Scientist: This site on Ribonuclease 3 from Verrucomicrobiota mixes greasy helical surfaces with loops bearing charged and polar groups. How does a nanobody cover the one while satisfying the other?

The target sequence is: MHPLEERIGYKFRNPLLLAEALTHPSLGHETQQRHFDNQRLEFLGDAILQLVITEYLFGHFGDQPEGQLTKLRSRLVSRDALKAHAAALDLGQFLLMGRGEEASGGRARISTLADAFEAVIGAIYLDGGLEKTRRFILAQAQQDLAQLAEEPVDINPKGHLQELLQSISPRSPVYEVLSQTGPEHDKRFVVQAVWEGIVLGKGYGRSKKQAETAAAEEAMELKRWKKAKRAVSPRDESVRKTDKIDRKKKSKS

The starting nanobody, numbered sequentially rather than by an antibody scheme, is: QVQLVESVGGLVQPGDSLRLSCAASGPTFKYIIWAWFRQVPGKEREFVSHISWDGSTDYADSVEGRFTISRDSAKRTVYLQMNTLAPEDTAAYYCAAIYYEEDSRGYYLLGYSWGQGTLVTVSS

Here is the predicted structure of the unmutated complex.
Amino acid sequence: MHPLEERIGYKFRNPLLLAEALTHPSLGHETQQRHFDNQRLEFLGDAILQLVITEYLFGHFGDQPEGQLTKLRSRLVSRDALKAHAAALDLGQFLLMGRGEEASGGRARISTLADAFEAVIGAIYLDGGLEKTRRFILAQAQQDLAQLAEEPVDINPKGHLQELLQSISPRSPVYEVLSQTGPEHDKRFVVQAVWEGIVLGKGYGRSKKQAETAAAEEAMELKRWKKAKRAVSPRDESVRKTDKIDRKKKSKS
Amino acid sequence: QVQLVESVGGLVQPGDSLRLSCAASGPTFKYIIWAWFRQVPGKEREFVSHISWDGSTDYADSVEGRFTISRDSAKRTVYLQMNTLAPEDTAAYYCAAIYYEEDSRGYYLLGYSWGQGTLVTVSS
């Protein structure tokens, strides 16, 4: 019936749910008719999307800690990811919006497309229930989910950082506690990873180990050794303590 | 833009029948789905029935067999015949019209309109 129903693989029983999901907030002021814009459906759809993706990650990545699952989920439900899914459905061409919004490029705007994608999720949920909505979400995310399954999982960021840096220099990163606050049963640590005088990353945690792991993770993301490697003085080893780290031999940081 | 006006509803007894109508004015469209919804205060609007431009109909499970949707294209009016009414049918009833444009791939949504609503009360 509607071309979008074919693309999403779901035929609405209540056609006004689809119409509402496609109604940008800007339309209400250009007509005398009452419109329900897509904002409430987006609100609902966001919760359903989070549930379905979280459920999938919990079941398929069961050996990963919650911090890693949170990172993966953030990638899968980011505004850019949702905009990409909306673009794959060509969702922008089906939106109802005000003339001013359309003239300013609203049909291609990231926020508009991401919101509409979530609103479609909310509409499918209200019309067809959770199982049909899960099917839709997972079908749209299929390539992203397949890519995650094939990526190496970094369960030892401190070891991987050391390995990468050893390809450049025999020196290992050092983890320095910047602050330690809070009561004994709820301490908070801020730690930085330093290598040859360069701060590679900072991490926060409820233990030194958690904060060090987070610092190594940030260091792996920022890759500051590639940019600032030549700024480090060879004399640095005489001034601070360093942990000796070897990939084949574990040591304490 | 299309304006929709529902007929006056009413107060009826259980088992009674009532017929609602909804008349459209303003721009005309070749492809329209007409629909009825209802709303009990404090709850979300509930789908009741619709009729497509090809005459096909659909009904919510709660009203199937008791309610009949029909239309008169010449009068631009949609009807809801409600038989065997029960207290559970007490609600504000709304008509809606959803407009489409045909192209080579199918029917594209152009817009939609809601009526103002009319109260139907079935005494207990």
């Amino acid at each position: 019936m509607h071309p979008l129903e074919e693309r999403i693989g779901y035929k609405f029983r209540n056609p006004l749910l689809l119409a509402e999901a496609l109604t940008h907030p800007s339309l209400g002021h250009e007509t005398q008719q009452r419109h329900f814009d897509n904002q409430r459906l987006e609100f609902l759809g966001d919760a359903i999307l989070q549930l379905v993706i979280t459920e999938y990650l919990f079941g398929h990545f069961g050996d990963q800690p919650e911090g890693q699952l949170t990172k993966l989920r953030s990638r899968l439900v980011s505004r850019d990811a949702l905009k990409a899914h909306a673009a794959a459905l060509d969702l922008g061409q089906f939106l109802l919006m005000g003339r001013g919004e359309e003239a300013s490029g609203g049909r291609a705007r990231i926020s508009t497309l991401a919101d509409a994608f979530e609103a479609v999720i909310g509409a499918i949920y209200l019309d067809g229930g959770l199982e049909k909505t899960r099917r839709f979400i997972l079908a749209q995310a299929q390539q992203d989910l397949a890519q995650l399954a094939e990526e190496p999982v970094d369960i030892n960021p401190k070891g991987h950082l050391q390995e990468l840096l050893q390809s450049i220099s025999p020196r290992s990163p050092v983890y320095e506690v910047l602050s330690q606050t809070g009561p004994e049963h709820d301490k908070r640590f801020v730690v930085q990873a330093v290598w040859e005088g360069i701060v590679l990353g900072k991490g926060y945690g409820r233990s030194k180990k958690q904060a060090e792991t987070a610092a190594a993770e940030e260091a792996m993301e920022l890759k500051r050794w590639k940019k600032a490697k030549r700024a480090v003085s060879p004399r640095d080893e005489s001034v601070r303590k360093t942990d000796k780290i070897d990939r084949k031999k574990k040591s304490k940081s | 833009q299309v304006q929709l006006v529902e007929s006056v509803g009413g107060l009826v007894q259980p088992g009674d029948s009532l017929r609602l109508s909804c008349a459209a004015s303003g721009p005309t469209f070749k492809y329209i789905i007409w629909a009825w919804f209802r709303q009990v205060p404090g709850k979300e609007r509930e789908f009741v029935s619709h009729i497509s431009w090809d005459g096909s109909t659909d009904y919510a499970d709660s009203v199937e067999g008791r309610f009949t949707i029909s239309r008169d294209s010449a009068k631009r009016t949609v009807y809801l015949q409600m038989n065997t009414l029960a207290p559970e049918d007490t609600a504000a009833y709304y008509c809606a019209a959803i407009y489409y444009e045909e192209d080579s791939r199918g029917y594209y949504l152009l817009g939609y309109s809601w009526g103002q609503g009319t109260l139907v009360t079935v005494s207990s």

Colleague: Initially, its CDR3 lies across the target's Pro3, Leu16, Ala19, Phe94 and Leu96, while CDR2 reaches the backbone of target Arg13. Every structure and binding change here is a computed prediction, unconfirmed by measurement.

Scientist: The first candidate changes Arg105 to Glu and Tyr107 to His, in CDR3. What happens?

Colleague: Predicted binding is about the same, so the starting design remains the current lead. Glu105 removes a like-charge encounter with target Arg7 but finds no steady partner. Tyr107 only grazed the target's N-terminus, and His107 only grazes its Gln93. The pose shifts, trading some contacts for others.

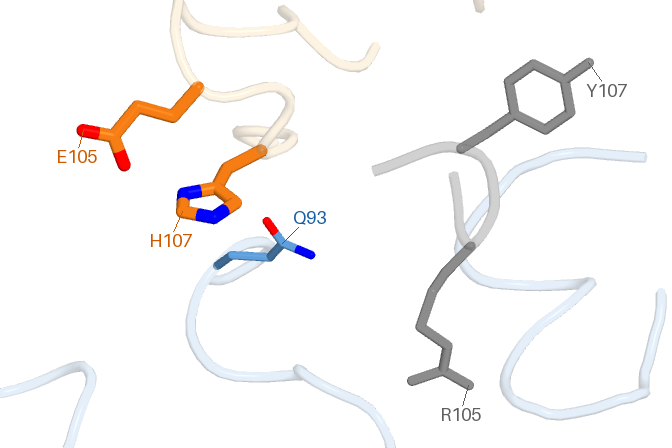
Arg105 to Glu and Tyr107 to His near target Gln93, with old side chains gray, new ones orange and target residues blue. These views use one predicted model apiece and draw its polar contacts as dashes; the description keeps to bonds found in a majority of the models.

Scientist: What about Tyr108 to Arg, also in CDR3?

Colleague: Predicted binding is stronger, and this becomes the current lead. Tyrosine rested against target Pro3 and Phe94; arginine forms a salt bridge with target Glu102, though it also nears the target's positive Arg107. The nanobody repositions, bringing its Phe47 onto target Pro15 and its His50 and Asp58 against target Arg13, so the benefit may be spread across the interface.

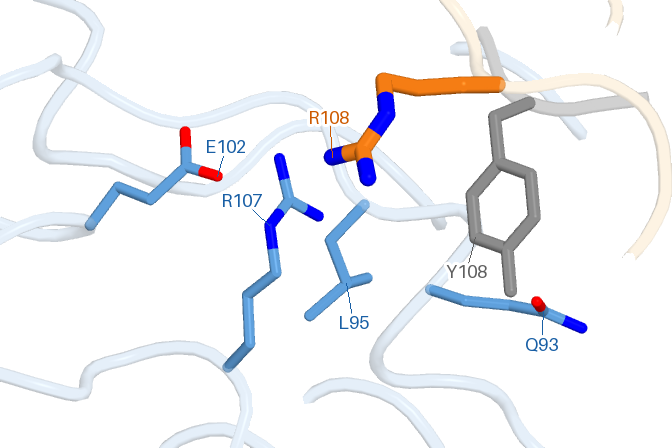
Tyr108 to Arg, with the old binder overlaid on the new pose, beside target Gln93, Leu95, Glu102 and Arg107.

Scientist: And Tyr100 to Phe, in the same loop?

Colleague: That weakens predicted binding, and the lead keeps tyrosine. Both rings lie against target His2, so the contacts don't explain the loss.

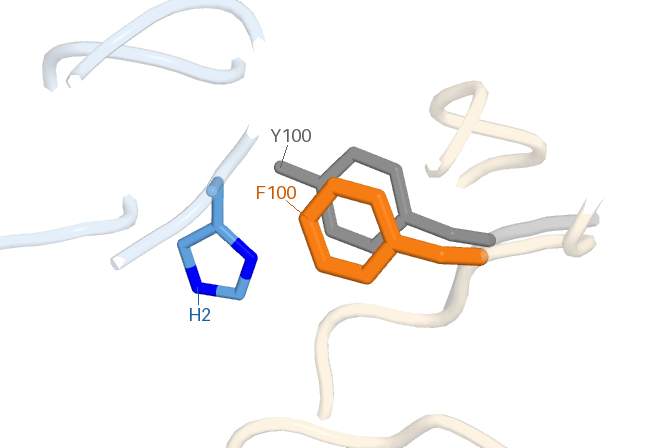
Tyr100 to Phe beside target His2.

Scientist: How does Tyr107 to Trp fare?

Colleague: It gives stronger predicted binding and takes over as lead. Tyrosine touched target Pro3, whereas the broader indole covers Met1, His2 and Pro3, plausibly burying more surface. Target His2 also gains packing from binder Trp53 and a hydrogen bond from Tyr100.

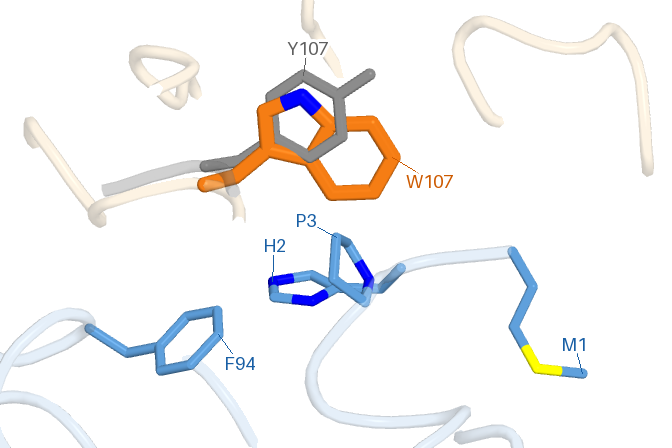
Tyr107 to Trp with target Met1, His2, Pro3 and Phe94.

Scientist: In CDR2, what about Asp54 to Glu with Asp58 to Thr?

Colleague: Predicted binding is far weaker, so neither is kept. Glu54 preserves the hydrogen bond to target Met1's backbone. Thr58 still touches target Arg13 but cannot form aspartate's salt bridge. That lost charge pairing is a likely cause, though this candidate cannot separate the changes.

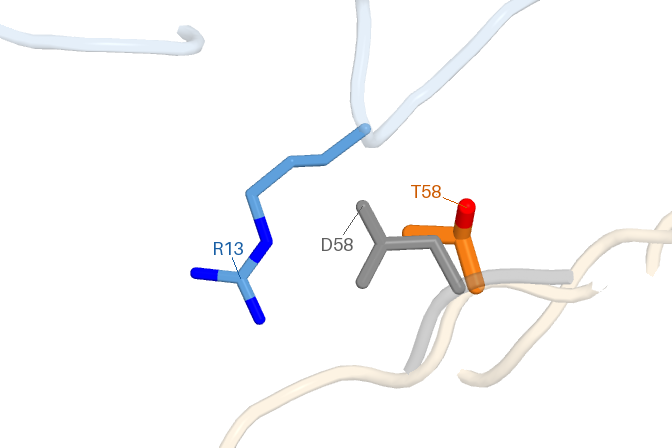
Asp58 to Thr beside target Arg13.

Scientist: Suppose Arg108 goes to Ser?

Colleague: Weaker predicted binding results, and arginine stays. In the current lead, it sits near target Arg107 without a steady salt bridge. Serine removes that apparent repulsion but hardly reaches target Gln93. Binder Tyr100 loses its hydrogen bond to target His2, and binder Leu109 its backbone bond to Phe94. Arginine may therefore help position CDR3.

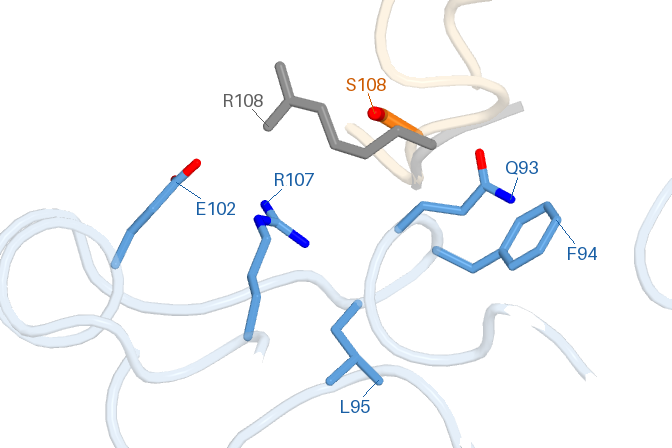
Arg108 to Ser among target Gln93, Phe94, Leu95, Glu102 and Arg107.

Scientist: What does Asp58 to Asn do?

Colleague: It makes predicted binding much weaker, leaving the lead unchanged. Asparagine has nearly the same shape, and both touches and hydrogen-bonds to target Arg13, but it is neutral. This suggests that the negative charge itself matters. Binder Trp53 also slips off target His2.

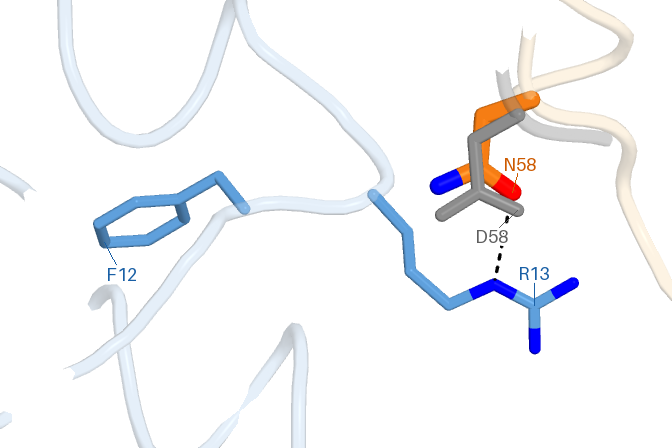
Asp58 to Asn near target Phe12 and Arg13.

Scientist: And Trp107 to Tyr together with Leu109 to Tyr, in CDR3?

Colleague: The pair is predicted to bind more weakly and is dropped. Tyr107 retains target Pro3 but gives up Met1 and His2. Tyr109 keeps leucine's packing against target Ala19, Leu22 and Leu96 and adds a hydrogen bond to Thr23, but loses the backbone bond to Phe94. Undoing the earlier tryptophan gain could suffice, so Tyr109's effect is uncertain.

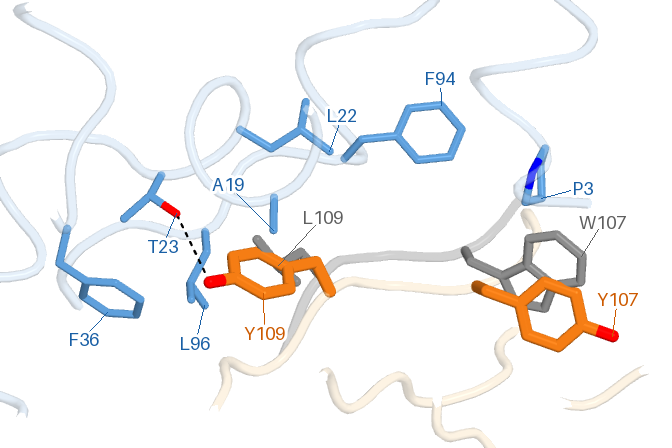
Trp107 to Tyr and Leu109 to Tyr with target Pro3, Ala19, Leu22, Phe94 and Leu96.

Scientist: What about Asp54 to Glu alone?

Colleague: Predicted binding is weaker, so aspartate remains. Either acid hydrogen-bonds to target Met1's backbone, leaving no evident explanation in the contacts. The loss is smaller than when Thr58 accompanied it, suggesting that threonine added its own cost.

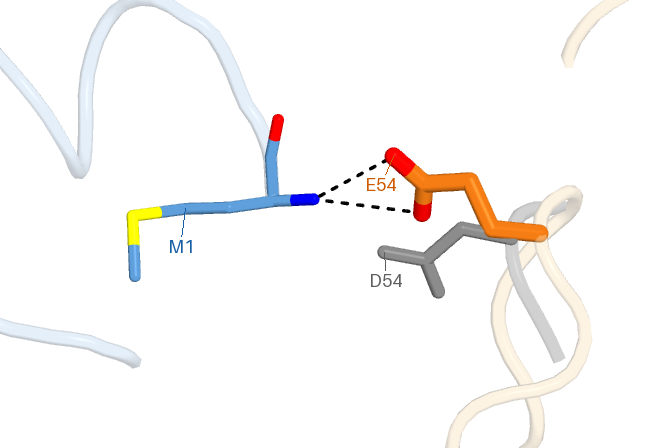
Asp54 to Glu beside target Met1.

Scientist: How about Leu109 to Phe with Leu110 to Phe?

Colleague: Predicted binding is essentially unchanged, and the lead stands. Phe109 covers the same target Ala19, Leu22 and Leu96, without the backbone bond to Phe94. Either residue at 110 merely brushes target Leu96. The added bulk seems tolerated but unrewarded.

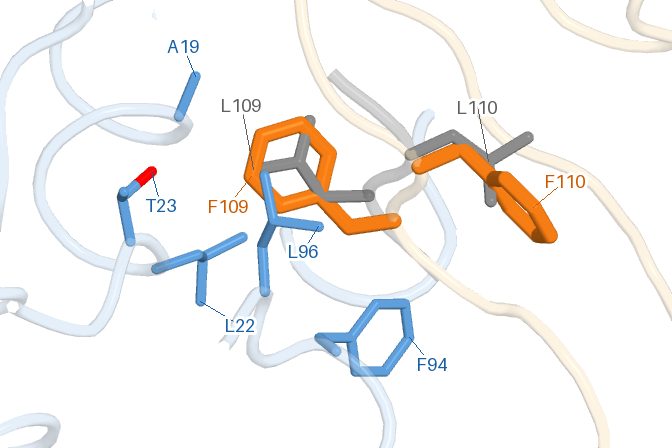
Leu109 to Phe and Leu110 to Phe near target Ala19, Leu22, Phe94 and Leu96.

Scientist: And Asp58 to Arg?

Colleague: Far weaker binding is predicted, and aspartate is retained. Arginine hydrogen-bonds to target Lys11's backbone, but replaces the salt bridge with a positive charge beside target Lys11 and Arg13. Like threonine and asparagine, it lacks the acid this spot appears to need.

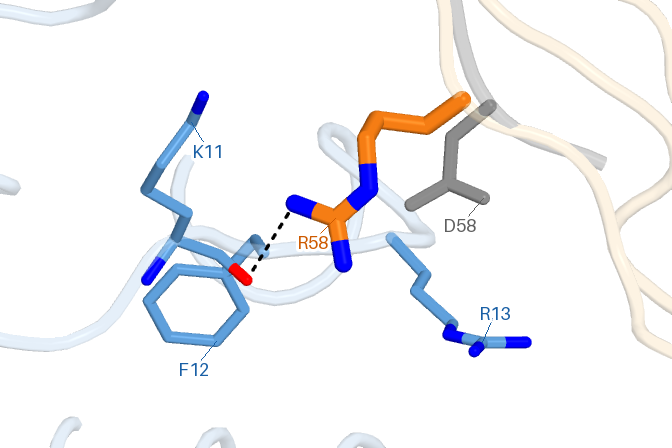
Asp58 to Arg near target Lys11, Phe12 and Arg13.

Scientist: What follows from Leu110 to Val with Tyr112 to Val, in CDR3?

Colleague: Predicted binding strengthens, and both changes enter the lead. Position 110 still just skims target Leu96. Val112 keeps tyrosine's contacts with target Leu16 and Phe36 but releases Ala19. Meanwhile, binder Trp107 replaces Arg105 in making a backbone hydrogen bond to target Gln93, and Arg108 settles against target Phe94. Smaller side chains may let the loop seat better, though neither valine can be credited alone.

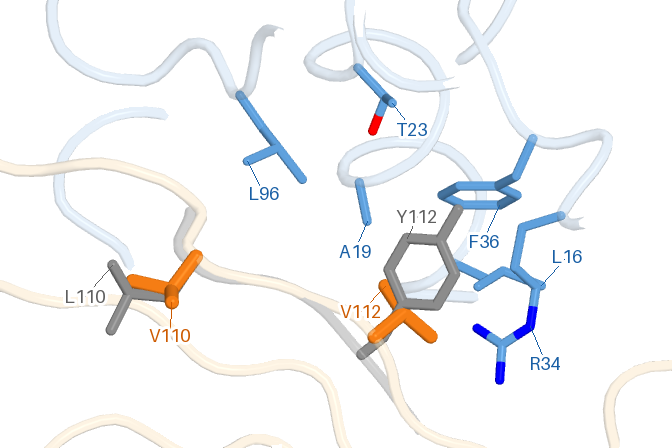
Leu110 to Val and Tyr112 to Val near target Leu16, Ala19, Phe36 and Leu96.

Scientist: What about Leu109 to His?

Colleague: Predicted binding weakens, so leucine stays. Histidine still meets target Ala19 and Leu96 but loses Leu22 and the backbone bond to Phe94, and binder Trp107 and Arg108 lose their newly gained contacts. A polar ring probably suits this greasy patch poorly.

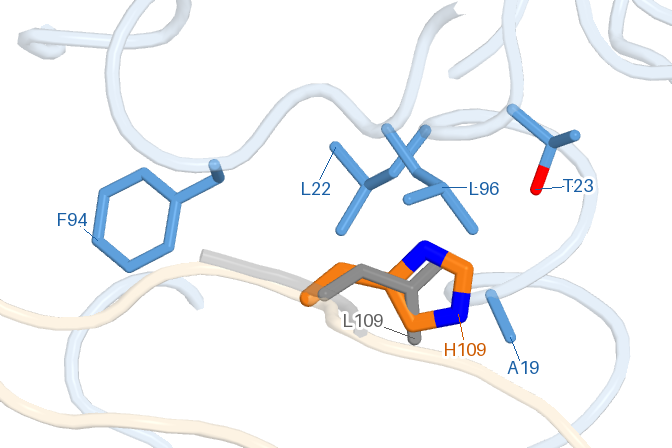
Leu109 to His among target Ala19, Leu22, Phe94 and Leu96.

Scientist: And Tyr100 to Phe with Gly111 to Gln, both in CDR3?

Colleague: Predicted binding is much weaker, and neither is adopted. Phe100 still touches target His2 but lacks the hydroxyl that hydrogen-bonds to it in this lead. Gln111, like glycine, scarcely contacts target Leu96. Replacing flexible glycine might strain the loop, but Phe100 was already unfavorable in an earlier lead, so their shares are unclear.

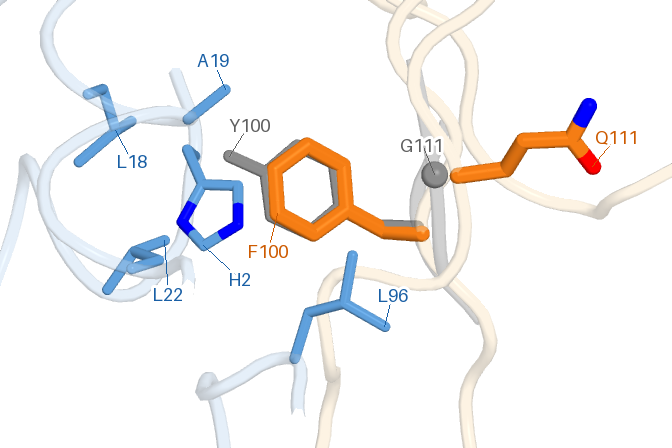
Tyr100 to Phe and Gly111 to Gln near target His2, Leu18, Ala19, Leu22 and Leu96.

Scientist: Which design is best overall?

Colleague: The one combining Tyr107 to Trp, Tyr108 to Arg, Leu110 to Val and Tyr112 to Val. Its predicted binding is far stronger than the starting design's, and its interface is modelled with confidence.

Its sequence is: QVQLVESVGGLVQPGDSLRLSCAASGPTFKYIIWAWFRQVPGKEREFVSHISWDGSTDYADSVEGRFTISRDSAKRTVYLQMNTLAPEDTAAYYCAAIYYEEDSRGWRLVGVSWGQGTLVTVSS

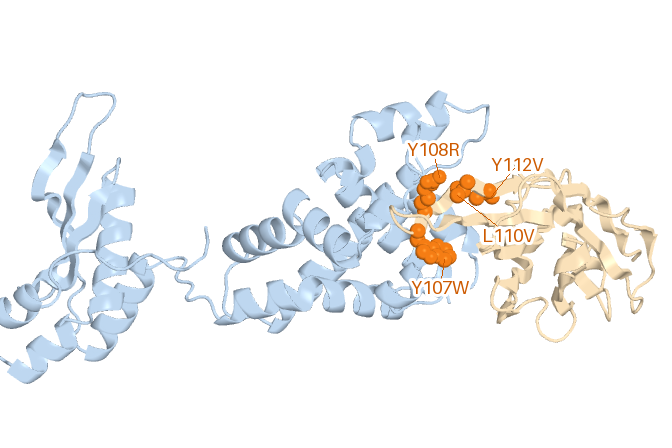
The final complex, target pale blue and binder pale orange, with side chains changed from the start as orange spheres.

Scientist: So what does this target want from a binder?

Colleague: The predictions favor a negative charge at binder position 58, facing target Arg13, and short Asp54 at the target's N-terminus. In CDR3, they favor Tyr100 against target His2, broad Trp107 over Pro3 and Phe94, Arg108 beside Phe94, and nonpolar Leu109 on Ala19, Leu22 and Leu96. Compact valines at 110 and 112 are favored as a pair. Binder Ile33, Phe37, Phe47, Ile98 and Trp114 cover target Pro15 and Leu16, though no candidate varies them.

The predictions argue against a neutral or positive residue at 58, glutamate at 54, serine at 108, histidine at 109, and removing Tyr100's hydroxyl, particularly alongside Gly111 to Gln.